# Substitutions in a nanobody modelled against a muconolactone isomerase domain-containing protein

The target is a muconolactone isomerase domain-containing protein from Actinomycetes.

Target sequence: MSPTRNTAATPTFMVFATLRDDTDFAEFAALREDEQKQLEVLRSEGRIGAHYVSPARRATFLEIVADDEAQVAETLATLPFARFFDADVYPTTPPDPAEVAHRARS

Starting nanobody, numbered sequentially along the chain: EVQLVESGGGLVQPGGSLTLSCAASGFTISDKDLAWYRQAPGKKRELVAGVSSDGTTNYMDSVKGRFTISRDNAKNSVYLQMNSLRAEDTAVYYCAALEFYVSFKLYWGQGTLVTVSS

Backbone model:
Amino acid sequence: MSPTRNTAATPTFMVFATLRDDTDFAEFAALREDEQKQLEVLRSEGRIGAHYVSPARRATFLEIVADDEAQVAETLATLPFARFFDADVYPTTPPDPAEVAHRARS
Amino acid sequence: EVQLVESGGGLVQPGGSLTLSCAASGFTISDKDLAWYRQAPGKKRELVAGVSSDGTTNYMDSVKGRFTISRDNAKNSVYLQMNSLRAEDTAVYYCAALEFYVSFKLYWGQGTLVTVSS
């Protein structure tokens, strides 16, 4: 018996994005509110998960729930900040449900 | 109170030089990305030069080789050395500081006028 992970687990991707050196601060800052609103939309739809920021490195890590990398690209394209960042996409192994349940009890 | 105060503008001949200074108060620049912008009358404000918190610089094409941005975190200041000035460099120059991500807050100075006149 091989327990399969193909049942309910939706693929996840970690996106590592760094702010481009030539970013215009005024254009970037002007989209701040729209970016926050879109992130909230994506979160409410279950399309993003963990989101970590490294301000000193002008970088962000964004977990995206998607079927494939094409869908990741579509999700990223909805974010107003997308054009200011260089993004690398890494497929990730879905978390172990037992481990997720254990962390949720903390 | 948070402030950015520019100084060093003035009238200069083509081919001349100026050094612009921007002193920050009410916040520390060491973890901020800093930039100089300029705006000529009737035109959009444009990015001239930037320097990140890690010291990486960038310049618009027309000023590369003529302008140098630098930061002095100990003096809480950012500078723009402008050499080989041209009439097209005439503008009000603004200092800007970006707080990356926590608030995405953008701070602006009030500007200093540079006039390059033949």

All complexes described here are computed models, and the binding outcomes are predictions drawn from them, not measurements.

## 1. L98F

L98F, in CDR3, leaves predicted binding about level with the starting design. Leu98 rests against target Phe25 and Phe28, and phenylalanine keeps both while also reaching target Ala29. This hydrophobic patch appears to accept either side chain, and the starting design remains the running best.

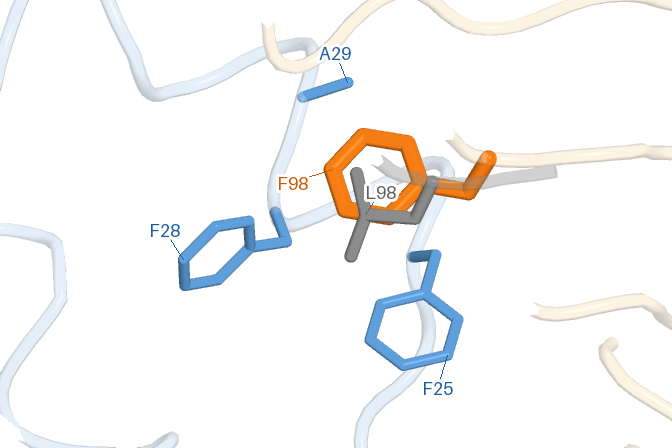
L98F, with the old side chain in gray, the new one in orange and target Phe25, Phe28 and Ala29 in blue. Throughout, dashed lines are the polar contacts of just the one model drawn; the text goes by what most predictions agree on, which may be fewer bonds.

## 2. D54E

The predicted effect of D54E in CDR2 is neutral. Asp54 has no consistent contact, whereas the longer glutamate forms a salt bridge with target Arg57. The cost of desolvating and ordering both side chains may cancel the attraction. Asp54 stays.

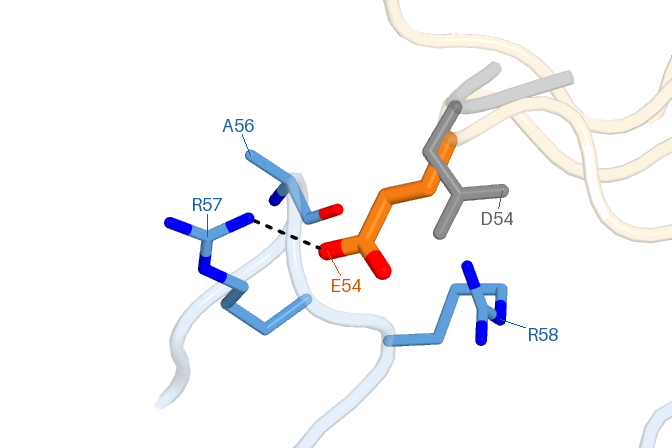
D54E beside target Ala56, Arg57 and Arg58.

## 3. L106Y

The CDR3 variant L106Y underperforms in silico and is dropped. Leu106 lies against the target helix at Phe25, Ala26 and Ala29. With tyrosine, the binder cannot be placed reliably, so a poor fit of the larger ring is only a possible explanation.

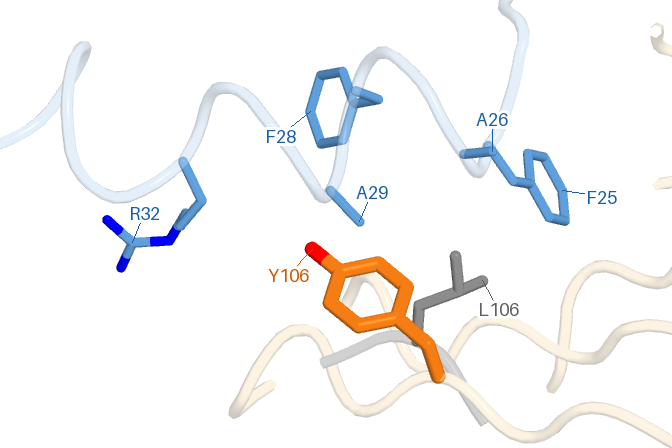
L106Y near target Phe25, Ala26, Phe28, Ala29 and Arg32.

## 4. D33L

D33L, in CDR1, is predicted to boost binding and joins the running best. Both side chains touch target Phe25 and Arg58, but leucine probably suits the aromatic ring and the arginine's aliphatic stem better than a carboxylate does. Salt bridges also appear from binder Arg45 to target Asp24 and from binder Asp54 to target Arg57, and these may contribute.

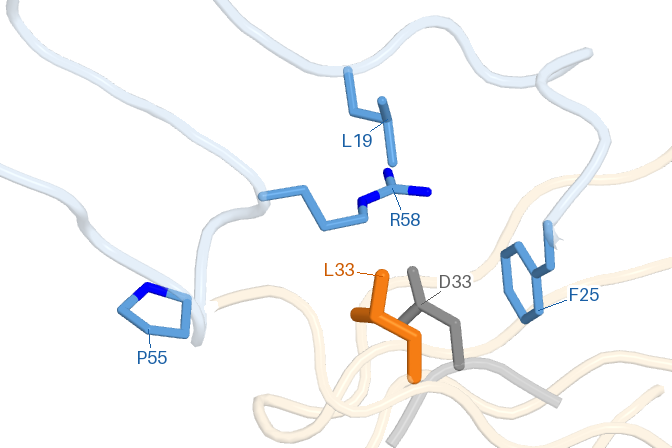
D33L among target Leu19, Phe25, Pro55 and Arg58.

## 5. L106R

Made on the D33L design, L106R comes out far behind in the prediction. Leu106 contacts target Phe25 and Ala26 here, while the arginine variant has no dependable binding geometry. Together with the tyrosine result, this suggests that the helix face prefers a moderately sized nonpolar partner. Leu106 is retained.

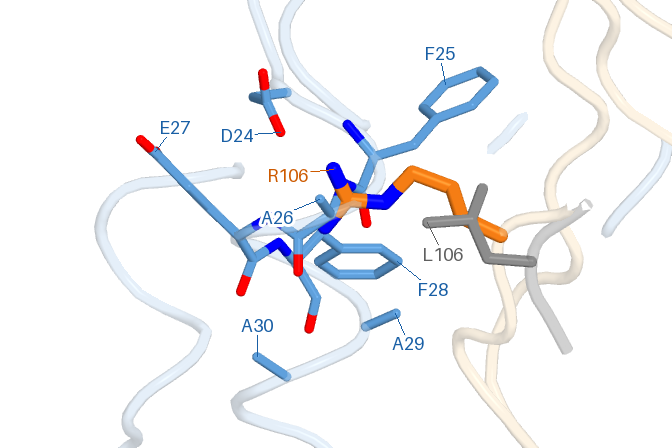
L106R, overlaid on the earlier design's pose, beside target Asp24 through Ala30.

## 6. F104W

With F104W in CDR3, the modelled interface holds steady. Tryptophan meets the same target residues as phenylalanine: Phe28, Arg32 and Phe81. Binder Phe100 exchanges target Phe28 for Ala59, and binder Tyr37 stops packing against target Asp24. The larger ring seems merely to redistribute contacts and is not adopted.

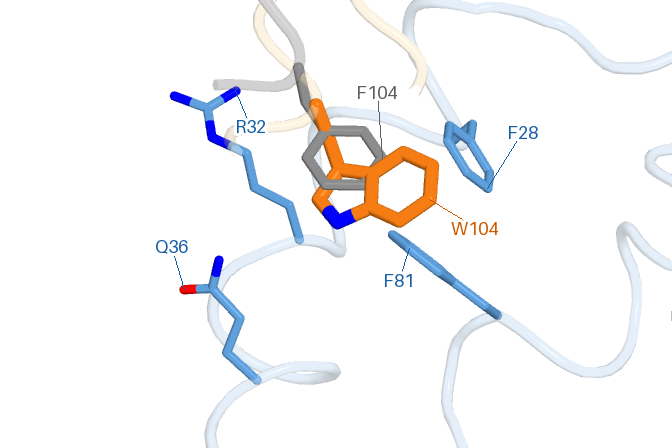
F104W with target Phe28, Arg32, Gln36 and Phe81.

## 7. L34M

The CDR1 variant L34M roughly matches the running best in silico and is not kept. Either side chain only grazes target Phe25, which may explain the indifference. Binder Tyr37 loses its packing and binder Arg45 its salt bridge with target Asp24, at no evident cost.

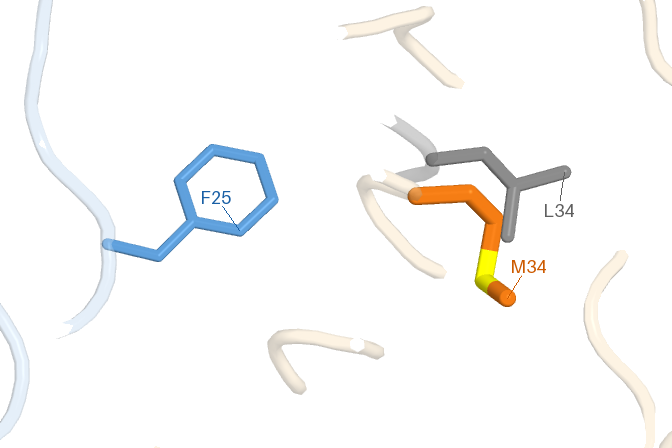
L34M near target Phe25.

## 8. Y101F

Y101F, in CDR3, makes little difference to predicted binding. The ring stays against target Val53 and adds target Pro55, while packing between binder Tyr37 and target Asp24 lapses. The hydroxyl at position 101 appears dispensable, but the running best keeps tyrosine.

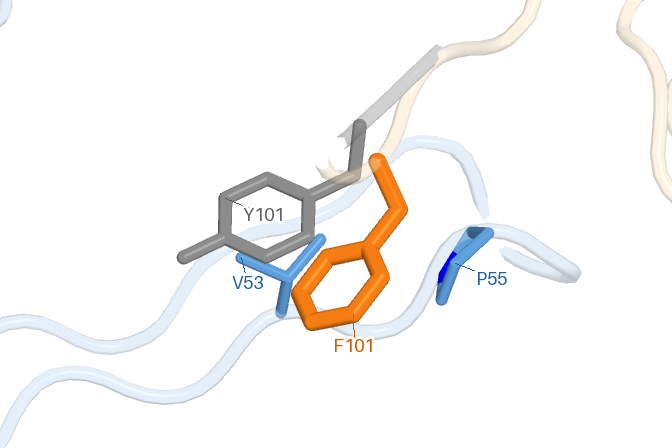
Y101F beside target Val53 and Pro55.

## 9. F100Y

Adding a hydroxyl in CDR3 through F100Y has a neutral predicted effect. Phe100 nestles among target Leu19, Phe28, Val53, Pro55, Arg58 and Phe85, and tyrosine retains these contacts except Val53. The shared aromatic ring probably does the work, and Phe100 stays.

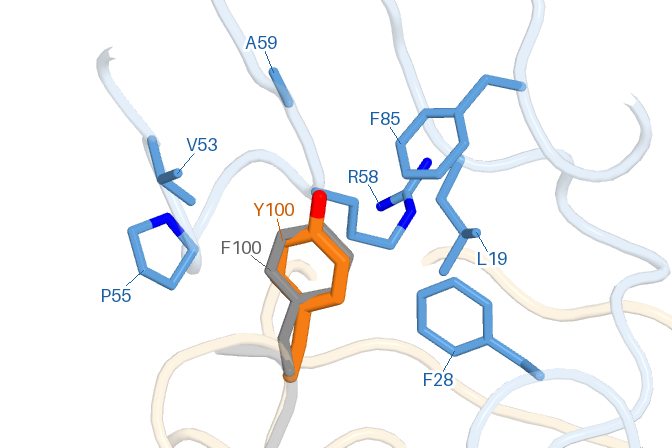
F100Y among target Leu19, Phe28, Val53, Pro55, Arg58, Ala59 and Phe85.

## 10. S53P

The modelled interface improves with S53P in CDR2. Serine only brushes target Ala56, whereas proline sits against target Pro55 and Ala56, and binder Phe100 gains contact with target Ala59. Proline plausibly offers this target loop a nonpolar surface while stiffening CDR2. The running best now carries D33L and S53P.

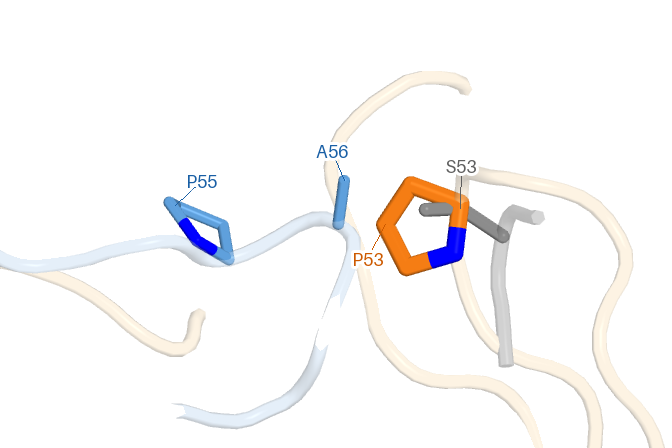
S53P beside target Pro55 and Ala56.

## 11. A35I

A35I, in CDR1, is predicted to diminish binding sharply and is discarded. The methyl group of Ala35 touches target Phe25. The variant yields no trustworthy complex to inspect, but a bulky, branched isoleucine may take up space that the target ring needs.

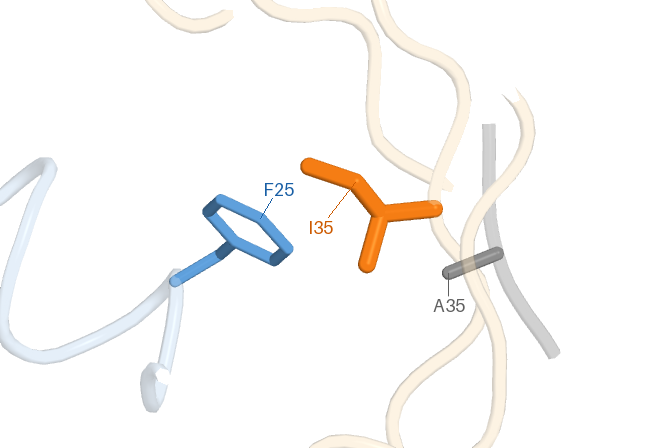
A35I next to target Phe25.

## 12. N58Q

The CDR2 variant N58Q outperforms the running best by a wide margin in silico. Binder Asn58 touches target Asp21 and hydrogen-bonds to target Arg58. Glutamine, one methylene longer, bonds instead to the backbone of target Thr23.

Binder Tyr37, in the framework, gains hydrogen bonds to target Asp24 and the Ala26 backbone, and its packing moves from target Phe25 to Ala26. The salt bridges of binder Arg45 and Asp54 disappear, suggesting that the rearranged hydrogen bonds matter more. N58Q is carried forward with D33L and S53P.

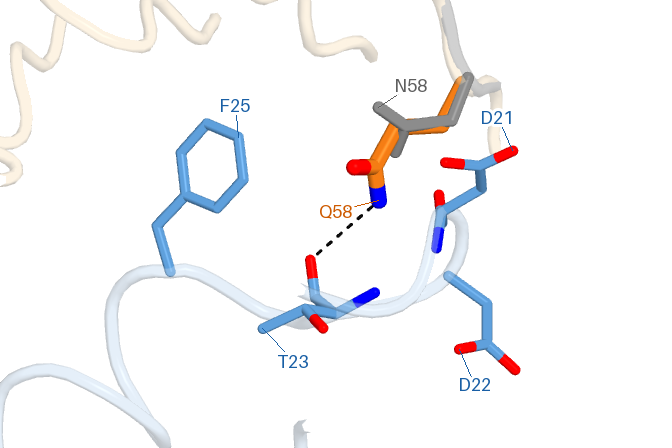
N58Q, with the earlier binder overlaid on the new pose, near target Asp21, Asp22, Thr23 and Phe25.

## 13. Q58L

At the same position, the predicted effect of Q58L is strongly negative. Leucine touches target Asp21, but its side chain cannot hydrogen-bond to the target's Thr23 backbone. Binder Tyr37 loses its bonds to target Asp24 and Ala26 and returns to packing against Phe25. New contacts from binder Pro53 and Asp54 to target Pro55 and Ala56, respectively, do not compensate. Gln58 stays, as both its reach and its amide appear to matter.

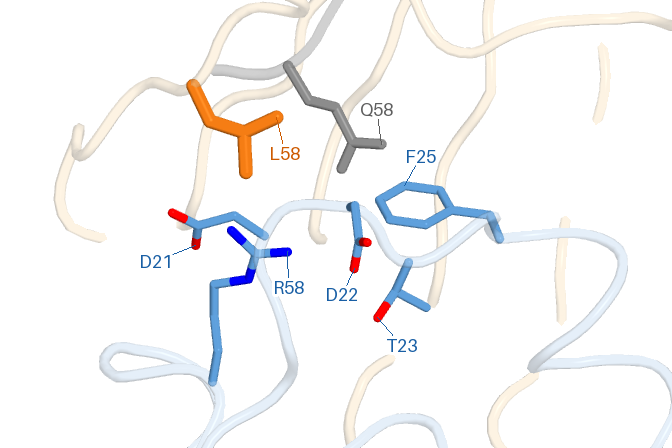
Q58L with target Asp21, Asp22, Thr23, Phe25 and Arg58.

## 14. K105W

K105W, in CDR3, falls far behind in the prediction and is set aside. Lys105 lies against target Arg32 despite their like charges. The variant's placement is too uncertain for contacts to explain the loss, although a rigid indole may not fit where a flexible chain does.

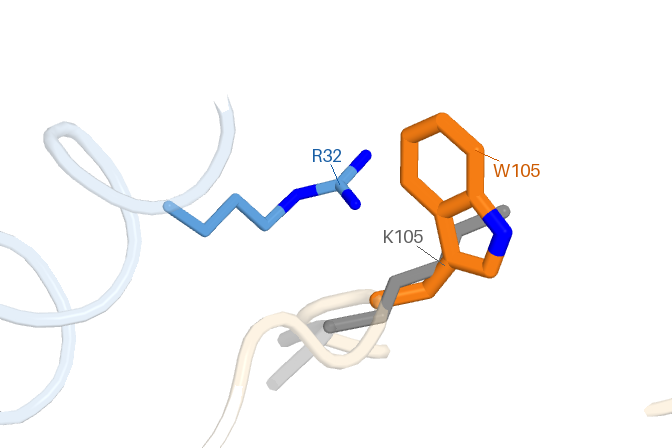
K105W, overlaid on the earlier design's pose, beside target Arg32.

## 15. D54S

The modelled interface deteriorates markedly with D54S in CDR2. Asp54 only skims target Ala56 and Arg58, whereas serine hydrogen-bonds to target Asp21 in a shifted pose. Binder Leu33 trades target Arg58 for Phe28, and binder Asp31 reaches target Pro55. Binder Tyr37 now packs against target Phe25 but loses its hydrogen bonds to that residue's backbone and to target Asp24.

Since glutamate is tolerated in the starting design, a negative charge here may help orient the binder. Asp54 is retained.

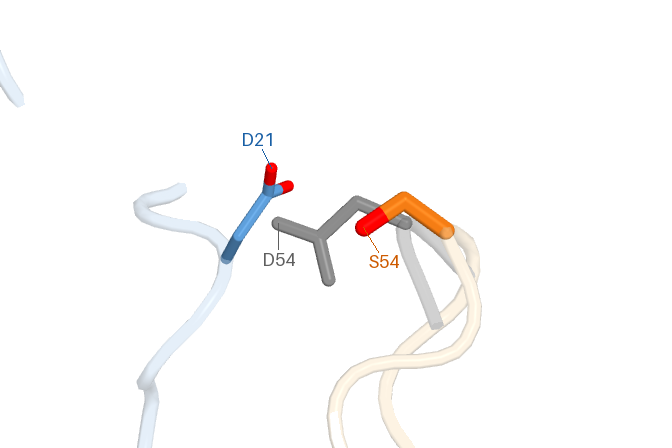
D54S, with the earlier binder overlaid on the new pose, near target Asp21.

## 16. T56Y

The CDR2 variant T56Y underperforms heavily in silico and is not adopted. Thr56 rests against target Arg58, while tyrosine instead touches and hydrogen-bonds to target Asp21. In CDR3, a backbone hydrogen bond from binder Ser103 to target Arg32 gives way to one from binder Val102 to target Gln36, and binder Phe104 loses target Val53. The larger ring may disturb the fit well beyond its own site.

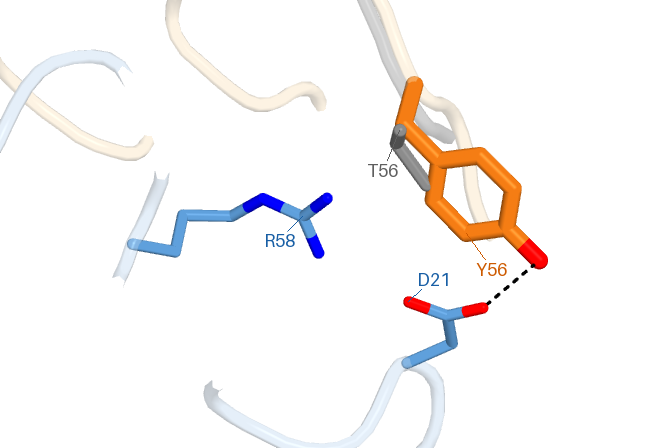
T56Y with target Asp21 and Arg58.

## Final design and predicted preferences

The best design overall combines D33L, S53P and N58Q. It comes out far ahead of the starting nanobody in the prediction, and its interface is modelled with confidence.

Final sequence: EVQLVESGGGLVQPGGSLTLSCAASGFTISDKLLAWYRQAPGKKRELVAGVSPDGTTQYMDSVKGRFTISRDNAKNSVYLQMNSLRAEDTAVYYCAALEFYVSFKLYWGQGTLVTVSS

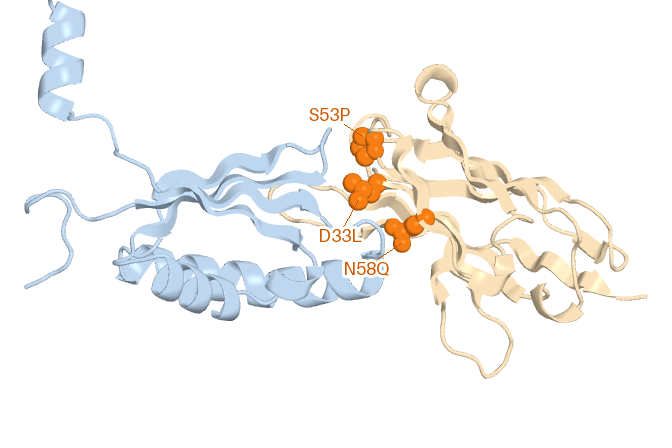
The final complex, with the target in pale blue, the binder in pale orange and the side chains changed by D33L, S53P and N58Q as orange spheres.

The predictions favor nonpolar cover for the target helix around Phe25, Ala26, Phe28 and Ala29, supplied by binder Leu33, a small Ala35, Leu98, Leu106 and Trp108. An aromatic ring at binder position 100 fills the site lined by target Leu19, Phe28, Pro55 and Phe85, with neighboring rings at 101 and 104 extending the contact. The aromatic exchanges tried at these positions make little predicted difference.

Along the target loops, the models favor binder Pro53 against target Ala56, a compact binder Thr56 against target Arg58 and an acidic residue at binder position 54. They also favor hydrogen bonds from binder Gln58 and Tyr37 to the target stretch from Thr23 to Ala26.

The predictions argue against added bulk at binder positions 35, 56 and 105, large polar or charged residues at 106, and removal of the amide at 58 or the charge at 54. They give no reward for a new hydrogen bond to target Asp21 when it comes at the expense of the established contacts.